# Substitutions in a minibinder against a Thermoproteaceae HEPN domain-containing protein

The target was a HEPN domain-containing protein from Thermoproteaceae, modelled as: MGLEDWLDRGIAFMKMAYIALSSGVYNLTCFNAHQAIEMFLKGLIVDATGSRPFTCSLTELLEFLKRLGREVPEGAFREAEWMEPHYILARYPARGVKPYTETTAKRCIAVMELITGLVEKWSGRSLPRG

The starting design was an 83-residue helical minibinder: SLEKFKSEEEYKEADAKLNAKIDELQYKKKDEVAGKTKGEIFNKFISYLIQLAEARKEGGQEGMVKVIAIQKEMIAWLESIPQ

The two are predicted to dock like this:
């Protein structure tokens, strides 16, 4: 299972995030955006080290990459931290949780696109949006 | 003191087997290992990942031997962590 397989999974989640956005399914927009990022970052870590971290935390995955020598902008950490709860909240109905809005879903897409751009820079690979 | 690998297939088999063991131990110790960018265990886990990345980048027989040695040391360390 090489880097390409991880990137392909991330691309699939990214495609589903765009489909969910255009379909008005905003919680799944954010879930799929999170999953796309997770697959991309884990793929890079496995490619470099041979080991996949078990964590689903985007900020921990970015910290791994930073310590492995990648330049990670502080804005990427900030946006990943904002996006972190959507992995859980987007999947499970919970009392008192507001419905996901188009504005929130578009921000999830923006975070995904920001981090995808970093992954392209670090890997030298093209990751088609849309 | 480790013997060199006779073939790329022999190395890939050993590498995959030890990675599978690391994955298993990481899962068993996930609360101890996956801390938020702090803690001695989290930092030591990252230091092993850095060593692995350097050994894999080195390549050749020397790199392969280092990868396997680091993986074995990492496994012993993970096993030593109380649950």
């Amino acid at each position: 299972m090489g880097l390409e397989d991880w990137l392909d999974r991330g691309i699939a989640f990214m495609k589903m995030a765009y489909i969910a956005l255009s379909s008005g399914v905003y919680n799944l927009t954010c879930f799929n955006a999170h999953q796309a990022i997770e697959m991309f970052l884990k793929g890079l870590i496995v490619d470099a080290t041979g080991s996949r971290p078990f964590t689903c935390s985007l900020t921990e995955l970015l910290e791994f990459l930073k310590r492995l020598g990648r330049e990670v902008p502080e804005g990427a950490f900030r946006e990943a931290e904002w996006m972190e709860p959507h992995y859980i909240l987007a999947r499970y109905p919970a009392r008192g949780v507001k419905p996901y809005t188009e504005t929130t879903a578009k921000r999830c897409i923006a975070v995904m696109e920001l981090i995808t751009g970093l992954v392209e820079k670090w890997s030298g690979r093209s990751l088609p949006r849309g | 003191s480790l013997e060199k690998f006779k073939s790329e297939e022999e190395y890939k088999e050993a590498d995959a087997k030890l990675n599978a063991k690391i994955d298993e131990l990481q899962y068993k110790k996930k609360d101890e290992v996956a801390g938020k960018t702090k803690g001695e265990i989290f930092n030591k886990f990252i230091s092993y990942l850095i060593q692995l990345a350097e050994a894999r980048k080195e390549g050749g027989q020397e790199g392969m031997v280092k990868v396997i040695a680091i993986q074995k040391e990492m496994i012993a360390w993970l096993e030593s962590i109380p649950q």

The site comprised a target loop, Gly50 to Cys56, and the helices on either side. In the starting design, binder helix 1 hydrogen-bonded to the loop's backbone and lay against target Pro53 and Phe54, while helix 2 covered target Ala48, Thr49, Phe64 and Arg67. All structures and effects on binding were computed predictions, and nothing was measured in the laboratory.

Each variant was compared with its parent, the best design up to that point. Residues belong to the binder unless attributed to the target.

## The binder loop and the helix 2 face

The first variant combined K21E in helix 1 with V33I in the following loop. Neither original residue had a persistent target contact. Predicted binding was essentially unchanged, and the parent was kept. The new side chains also formed no lasting contact, which probably explains the neutral result.

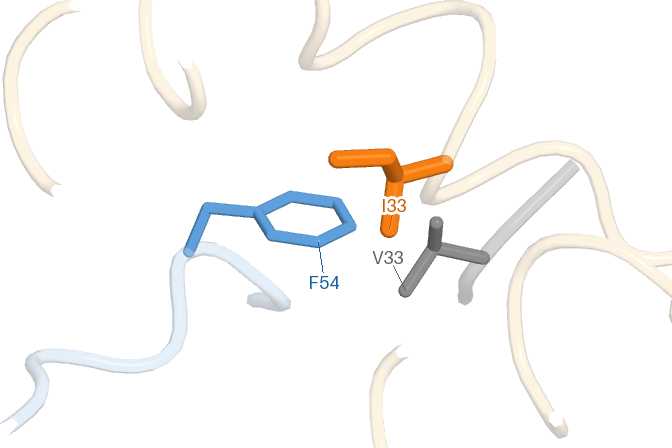
V33I near target Phe54, with the old side chain in gray, the new one in orange and the target in blue. Only one of the repeated predictions is pictured each time, with dashes for its possible hydrogen bonds; the text follows the consensus of the predictions, so the two can differ.

V33P altered the same loop position, together with I46L in helix 2, where isoleucine rested on target Phe64 and Arg67. The pair was predicted to improve binding greatly and became the parent. Leu46 kept both partners, and Pro33 grazed target Ile88. The binder shifted, bringing Asn19 against target Arg52 and Ile22 against target Arg52 and Phe54, while Gln26 lost its hydrogen bonds to the target loop's backbone. A stiffer binder loop or leucine's different branching may have favored this placement, but the two were not separated.

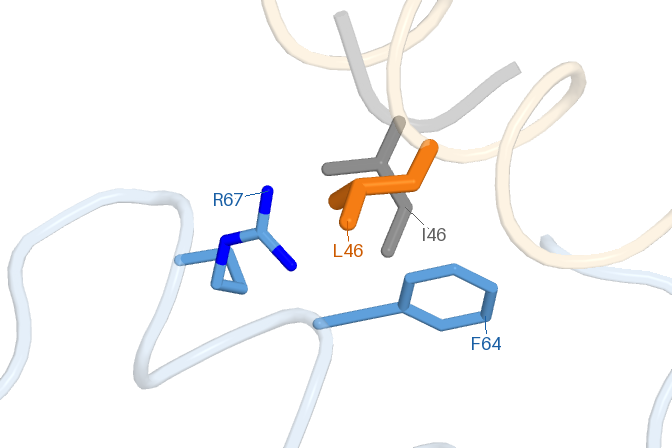
I46L beside target Phe64 and Arg67.

L18H, P33W and F45W came next. Leu18 and Pro33 lightly touched target Ser51 and Ile88, respectively, and Phe45 sat against target Pro53, Phe54 and Phe64. The variant was predicted to impair binding severely. Trp33 reached target Phe54 and Trp45 added target Thr55, but the binder moved and the new packing of Asn19 and Ile22 disappeared. The larger rings may have displaced helix 1, although His18 could also have contributed.

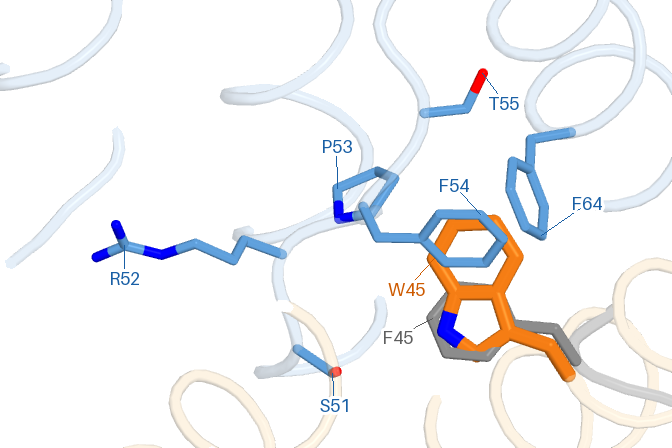
F45W among target Ser51 to Thr55 and Phe64.

E32S and I50Y replaced residues with only marginal contacts, Glu32 with target Tyr87 and Ile88, and Ile50 with target Arg67 and Leu68. Predicted binding improved, and both substitutions were carried forward. Tyr50 lay against target Arg67 and Leu68 and hydrogen-bonded to that arginine's backbone, whereas Ser32 remained peripheral. Tyrosine's longer reach and hydroxyl group offered the likelier explanation.

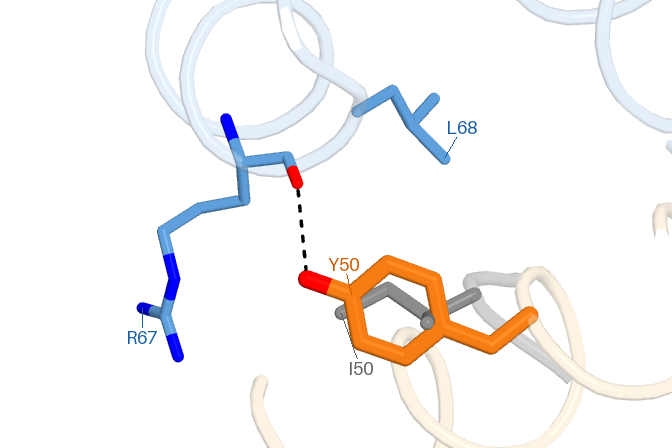
I50Y beside target Arg67 and Leu68.

## Around target Arg52, Phe54 and Glu60

D31N was paired with K38R. Asp31 brushed target Arg91, and Lys38 had no stable partner on the target. Together they were predicted to impair binding strongly. Arg38 formed a salt bridge with target Glu60, yet the binder shifted, and Asn19 and Ile22 lost their packing on the target loop. Removing the charge of Asp31 may have unsettled the binder loop.

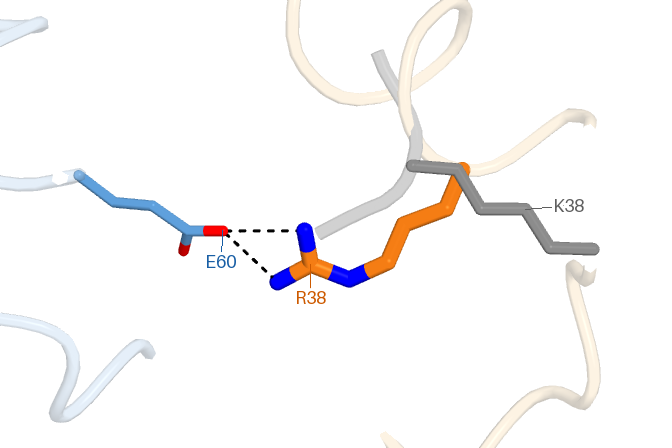
K38R with target Glu60.

N19D, L52H and A53S spanned two helices. Asn19 hydrogen-bonded to target Arg52, Leu52 skirted target Thr49 and Ser51, and Ala53 rested on target Thr49. Predicted binding fell sharply, and the variant could not be placed reliably. Added polarity beside the threonine may have been costly, but no contacts were available to confirm this.

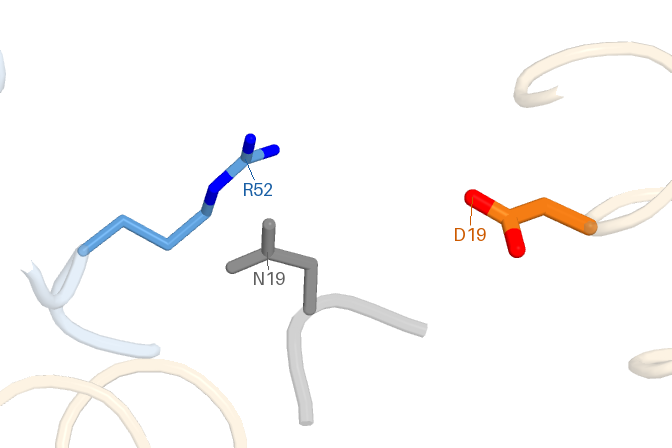
N19D near target Arg52, with the variant superimposed on the parent's pose.

Another variant joined K29F, at a lysine lying against target Phe54, with D31N, near target Arg91. It was predicted to impair binding greatly. Neither new residue held a target contact, and the binder again slid out of its Asn19 and Ile22 packing. The same shift in both D31N variants cast suspicion on that substitution without isolating it.

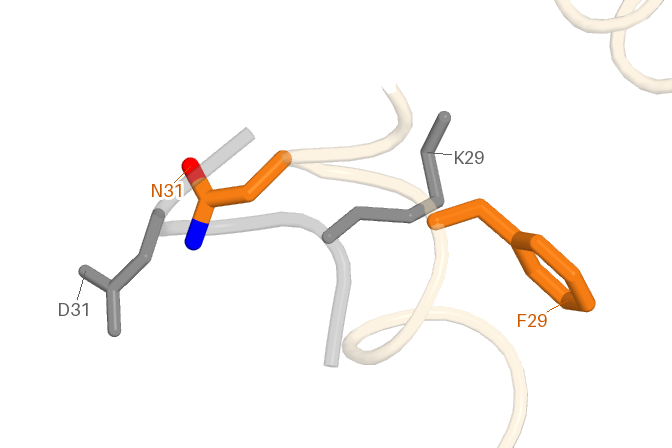
K29F and D31N, with the parent superimposed on the new pose and no target residue close enough to draw.

L18H and K29V changed the leucine bordering target Ser51 and the lysine on target Phe54. A large impairment of binding was predicted. Both positions lost contact, and the binder underwent a similar shift. Histidine may have disturbed the packing of helix 1, and valine is a poor helix former, so either could have been responsible.

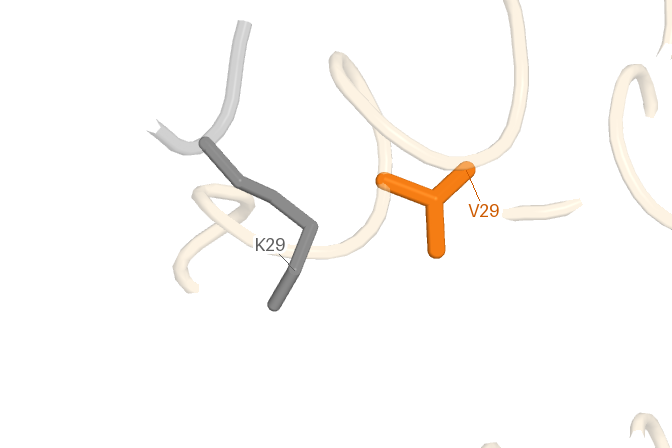
K29V, with the parent superimposed on the new pose and no target residue within drawing distance.

I22A, Q26L and Y50D were then combined. Ile22 covered target Arg52 and Phe54, Gln26 hydrogen-bonded to target Lys42 and lay along target Phe54 to Cys56, and Tyr50 engaged target Arg67 and Leu68. Modelled binding was far weaker, with no dependable placement. Alanine would shrink a hydrophobic contact, leucine could not supply the amide's hydrogen bond, and aspartate lacked the ring, so several losses may have added up.

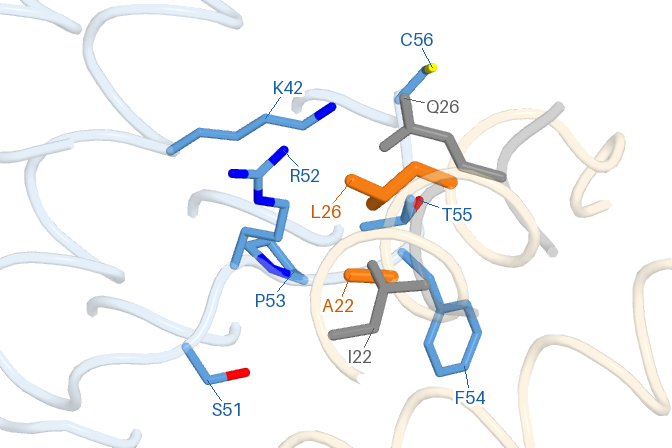
Q26L and I22A overlaid on the parent's pose, with target Lys42 and Ser51 to Cys56.

K38R, at a lysine without a lasting target contact, was next combined with Y50I, which reverted the tyrosine on target Arg67 and Leu68. This variant was predicted to impair binding. Arg38 bonded to target Thr55 and Glu60, but Ile50 scarcely reached the tyrosine's partners and made no hydrogen bond. That loss probably outweighed the arginine's new contacts, consistent with the earlier gain that accompanied I50Y.

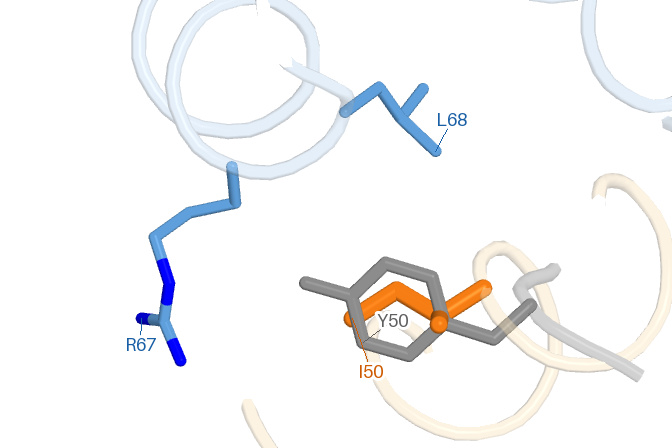
Y50I beside target Arg67 and Leu68.

## The rim and center of the interface

S32E and K36M affected the rim, where Ser32 grazed target Ile88 and Lys36 lay loosely among target Ser57, Thr59, Glu60 and Glu84. They were predicted to impair binding severely, and no reliable complex emerged. Because earlier parents had accommodated Glu32, losing a positive charge near the target's glutamates seemed the likelier cause, perhaps compounded by the added acid.

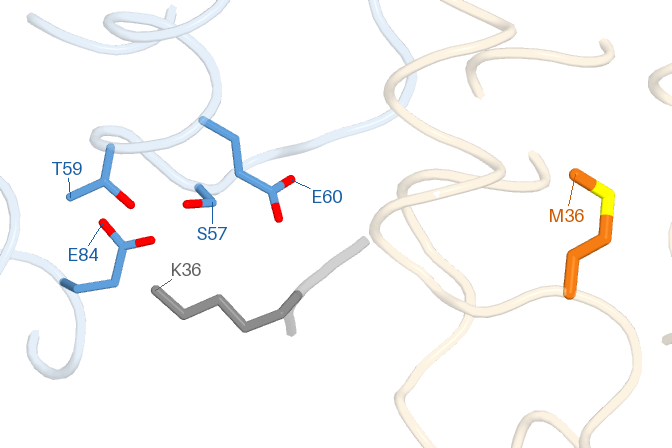
K36M overlaid on the parent's pose, with target Ser57, Thr59, Glu60 and Glu84.

D23V and L46P replaced an aspartate salt-bridged to target Arg52 and the leucine on target Phe64 and Arg67. Predicted binding dropped steeply, leaving the binder's position uncertain. Valine could not keep the ion pair, and a proline within helix 2 would probably distort its backbone.

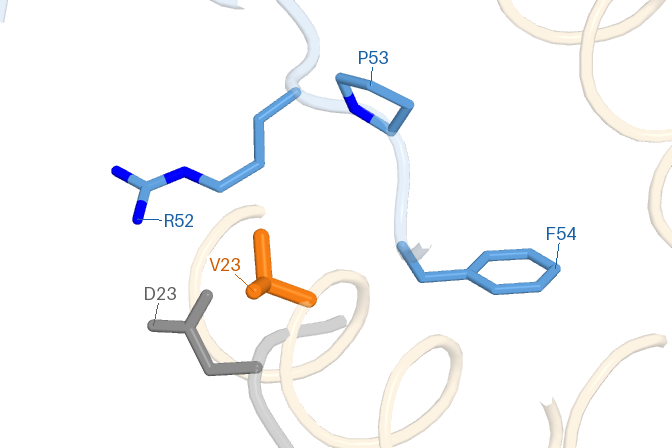
D23V overlaid on the parent's pose, with target Arg52, Pro53 and Phe54.

S32T, near target Ile88, accompanied L78Y in helix 3, where leucine contacted target Phe54. The prediction was for much poorer binding, without a trustworthy arrangement of the two chains. Tyrosine may have been too bulky for the space beside the target ring, though an effect of Thr32 was not excluded.

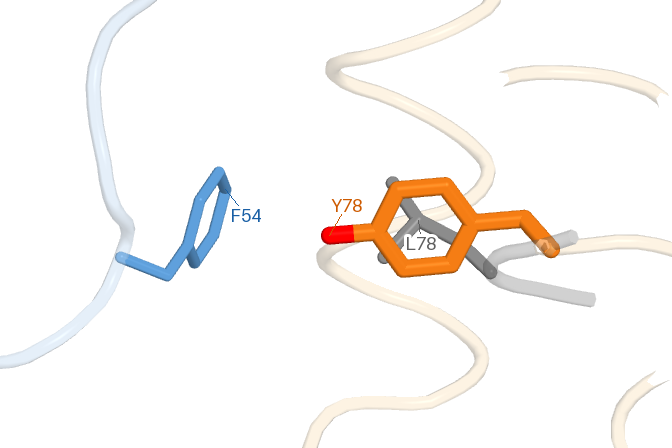
L78Y beside target Phe54.

Q26L and Y50D were also made with Ile22 left intact, changing the residues hydrogen-bonded to target Lys42 and to the backbone of target Arg67. The pair was predicted to impair binding greatly and gave no dependable pose. I22A was therefore not required for such a loss, which suggested that Gln26, Tyr50 or both served as anchors.

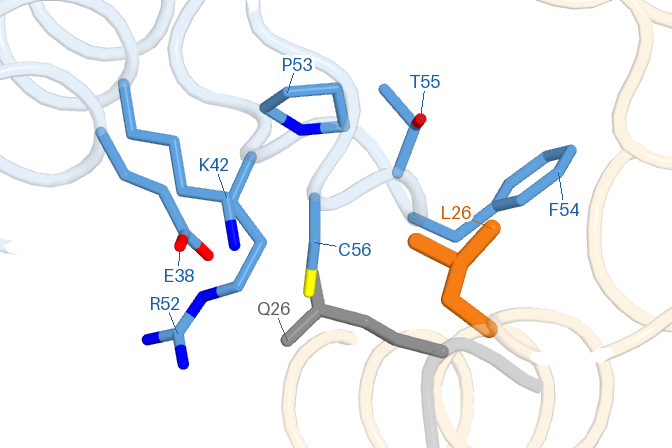
Q26L overlaid on the parent's pose, with target Glu38, Lys42 and Arg52 to Cys56.

D15S, N19R and L78F surrounded the target loop. Asp15 just reached target Gly50, Asn19 bonded to target Arg52, and Leu78 met target Phe54. Computed binding deteriorated markedly, and the placement was unresolved. Charge repulsion between Arg19 and target Arg52 was plausible, as was crowding by another aromatic residue at position 78.

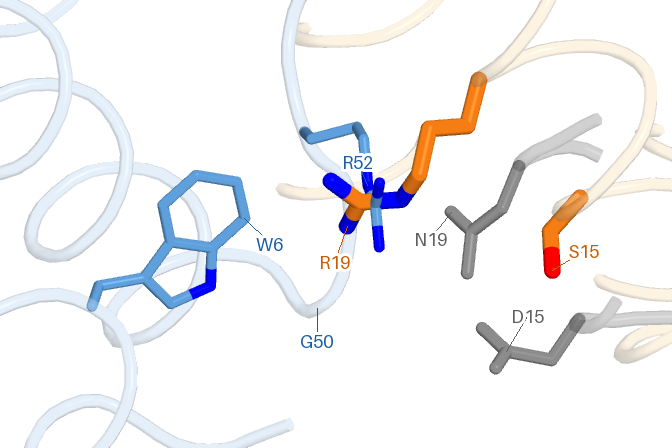
N19R and D15S overlaid on the parent's pose, with target Trp6, Gly50 and Arg52.

## Helix 2 and the target helices flanking the loop

N19Q lengthened the amide facing target Arg52. With it, R56K replaced an arginine that hydrogen-bonded to the backbone of target Asp47 and lay over target Thr49 and Gly50. The variant was predicted to impair binding strongly. Gln19 retained the asparagine's contacts, and Lys56 kept the hydrogen bond but lost the packing. Arginine's broad guanidinium group may have mattered, although these small differences did not fully explain so large an effect.

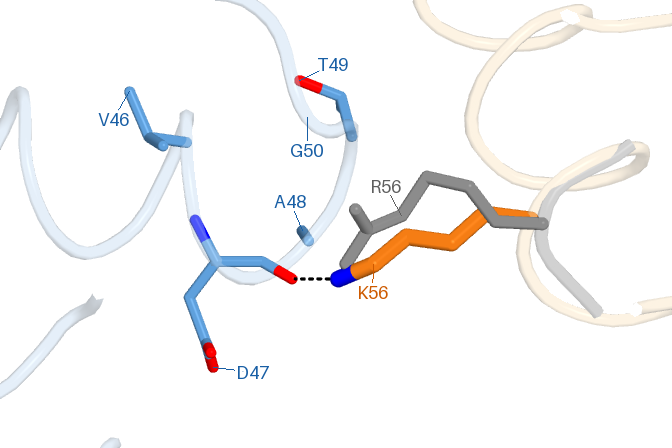
R56K beside target Val46 to Gly50.

L46I restored the starting residue opposite target Phe64 and Arg67, while R56K again changed the arginine over target Thr49 and Gly50. Binding was predicted to be far weaker, and no pose was well supported. Two poor results with Lys56 pointed toward a preference for arginine, though isoleucine's shape may have added to the loss.

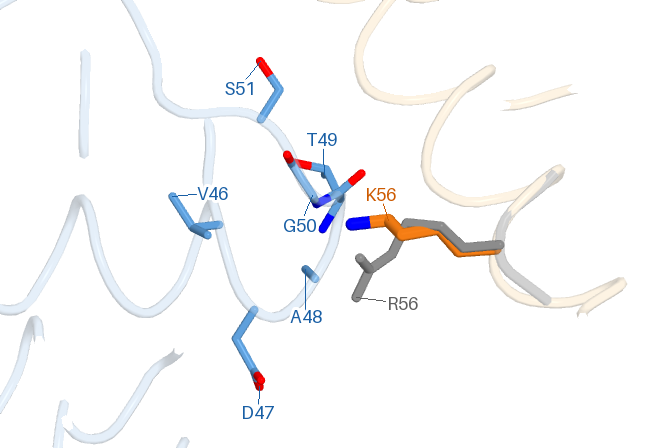
R56K overlaid on the parent's pose, with target Val46 to Ser51.

L46V and Y50D altered neighboring helical turns that together covered target Phe64, Arg67 and Leu68. They were predicted to impair binding severely, and the resulting contacts could not be assigned with confidence. The shorter side chains probably left this patch poorly covered, and the nearby target arginine was apparently not enough to make an aspartate worthwhile.

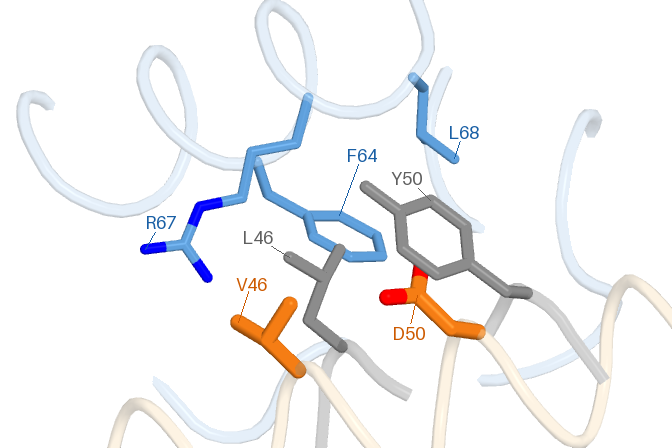
L46V and Y50D with target Phe64, Arg67 and Leu68.

K29F, K38R and M64L were made together. Lys29 lay against target Phe54, whereas Lys38 and the helix 3 residue Met64 had no persistent target contact. The variant was predicted to improve binding, and all three substitutions were retained. Arg38 hydrogen-bonded to target Thr55 and formed a salt bridge with target Glu60, as Thr37 gave up its bonds to that glutamate. Phe42 gained contact with target Phe54.

Arg38 supplied the most direct explanation, and its earlier setbacks may have reflected the accompanying D31N and Y50I. Phe29 and Leu64 made no steady target contact but could have acted through the binder's fold, so no single substitution could be credited.

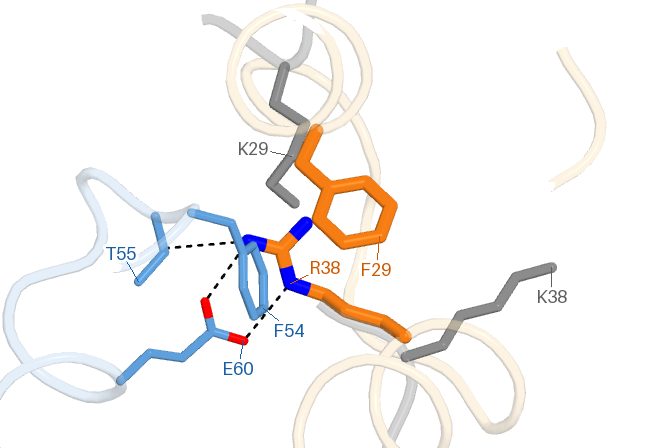
K38R and K29F with target Phe54, Thr55 and Glu60.

## What the predictions favored at this site

The best design carried K29F, E32S, V33P, K38R, I46L, I50Y and M64L. Its interface was modelled with confidence, and it was predicted to bind far better than the starting design.

Its sequence was: SLEKFKSEEEYKEADAKLNAKIDELQYKFKDSPAGKTRGEIFNKFLSYLYQLAEARKEGGQEGLVKVIAIQKEMIAWLESIPQ

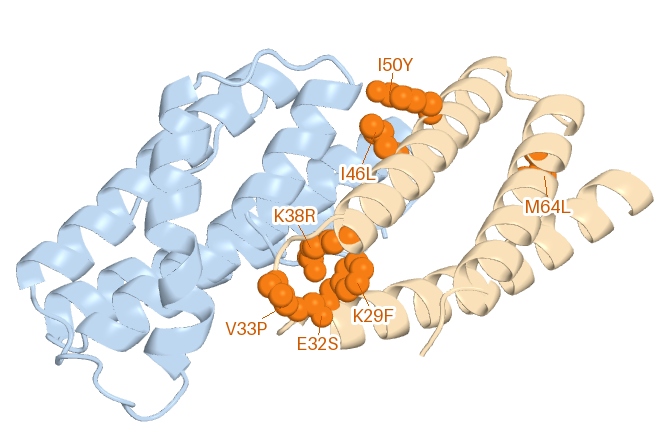
The final complex, with the target in pale blue, the binder in pale orange and side chains that differ from the start as orange spheres.

The predictions favored hydrophobic cover for two target rings. Ile22, Leu25, Ile41, Phe42 and Phe45 surrounded target Phe54, while Phe42, Phe45, Leu46 and Leu49 covered target Phe64. Tyr50 extended this surface over target Arg67 and Leu68 with a ring that could also hydrogen-bond, and Leu49 and the small Ala53 fitted against target Thr49.

Around this center, the favored polar residues matched specific partners. An amide at position 19 and an acid at 23 held target Arg52, Gln26 reached target Lys42, Arg38 engaged target Thr55 and Glu60, and Arg56 bonded to the backbone of target Asp47.

The changes to avoid were inferred from combined substitutions. They included shorter side chains at 46 and 50, proline within helix 2, larger aromatics at 45 and 78, histidine at 18, lysine at 56, and removal of the charges at 23, 31 and 36. New hydrogen bonds or a salt bridge did not rescue predicted binding in any variant that lost the packing of Asn19 and Ile22 against target Arg52 and Phe54.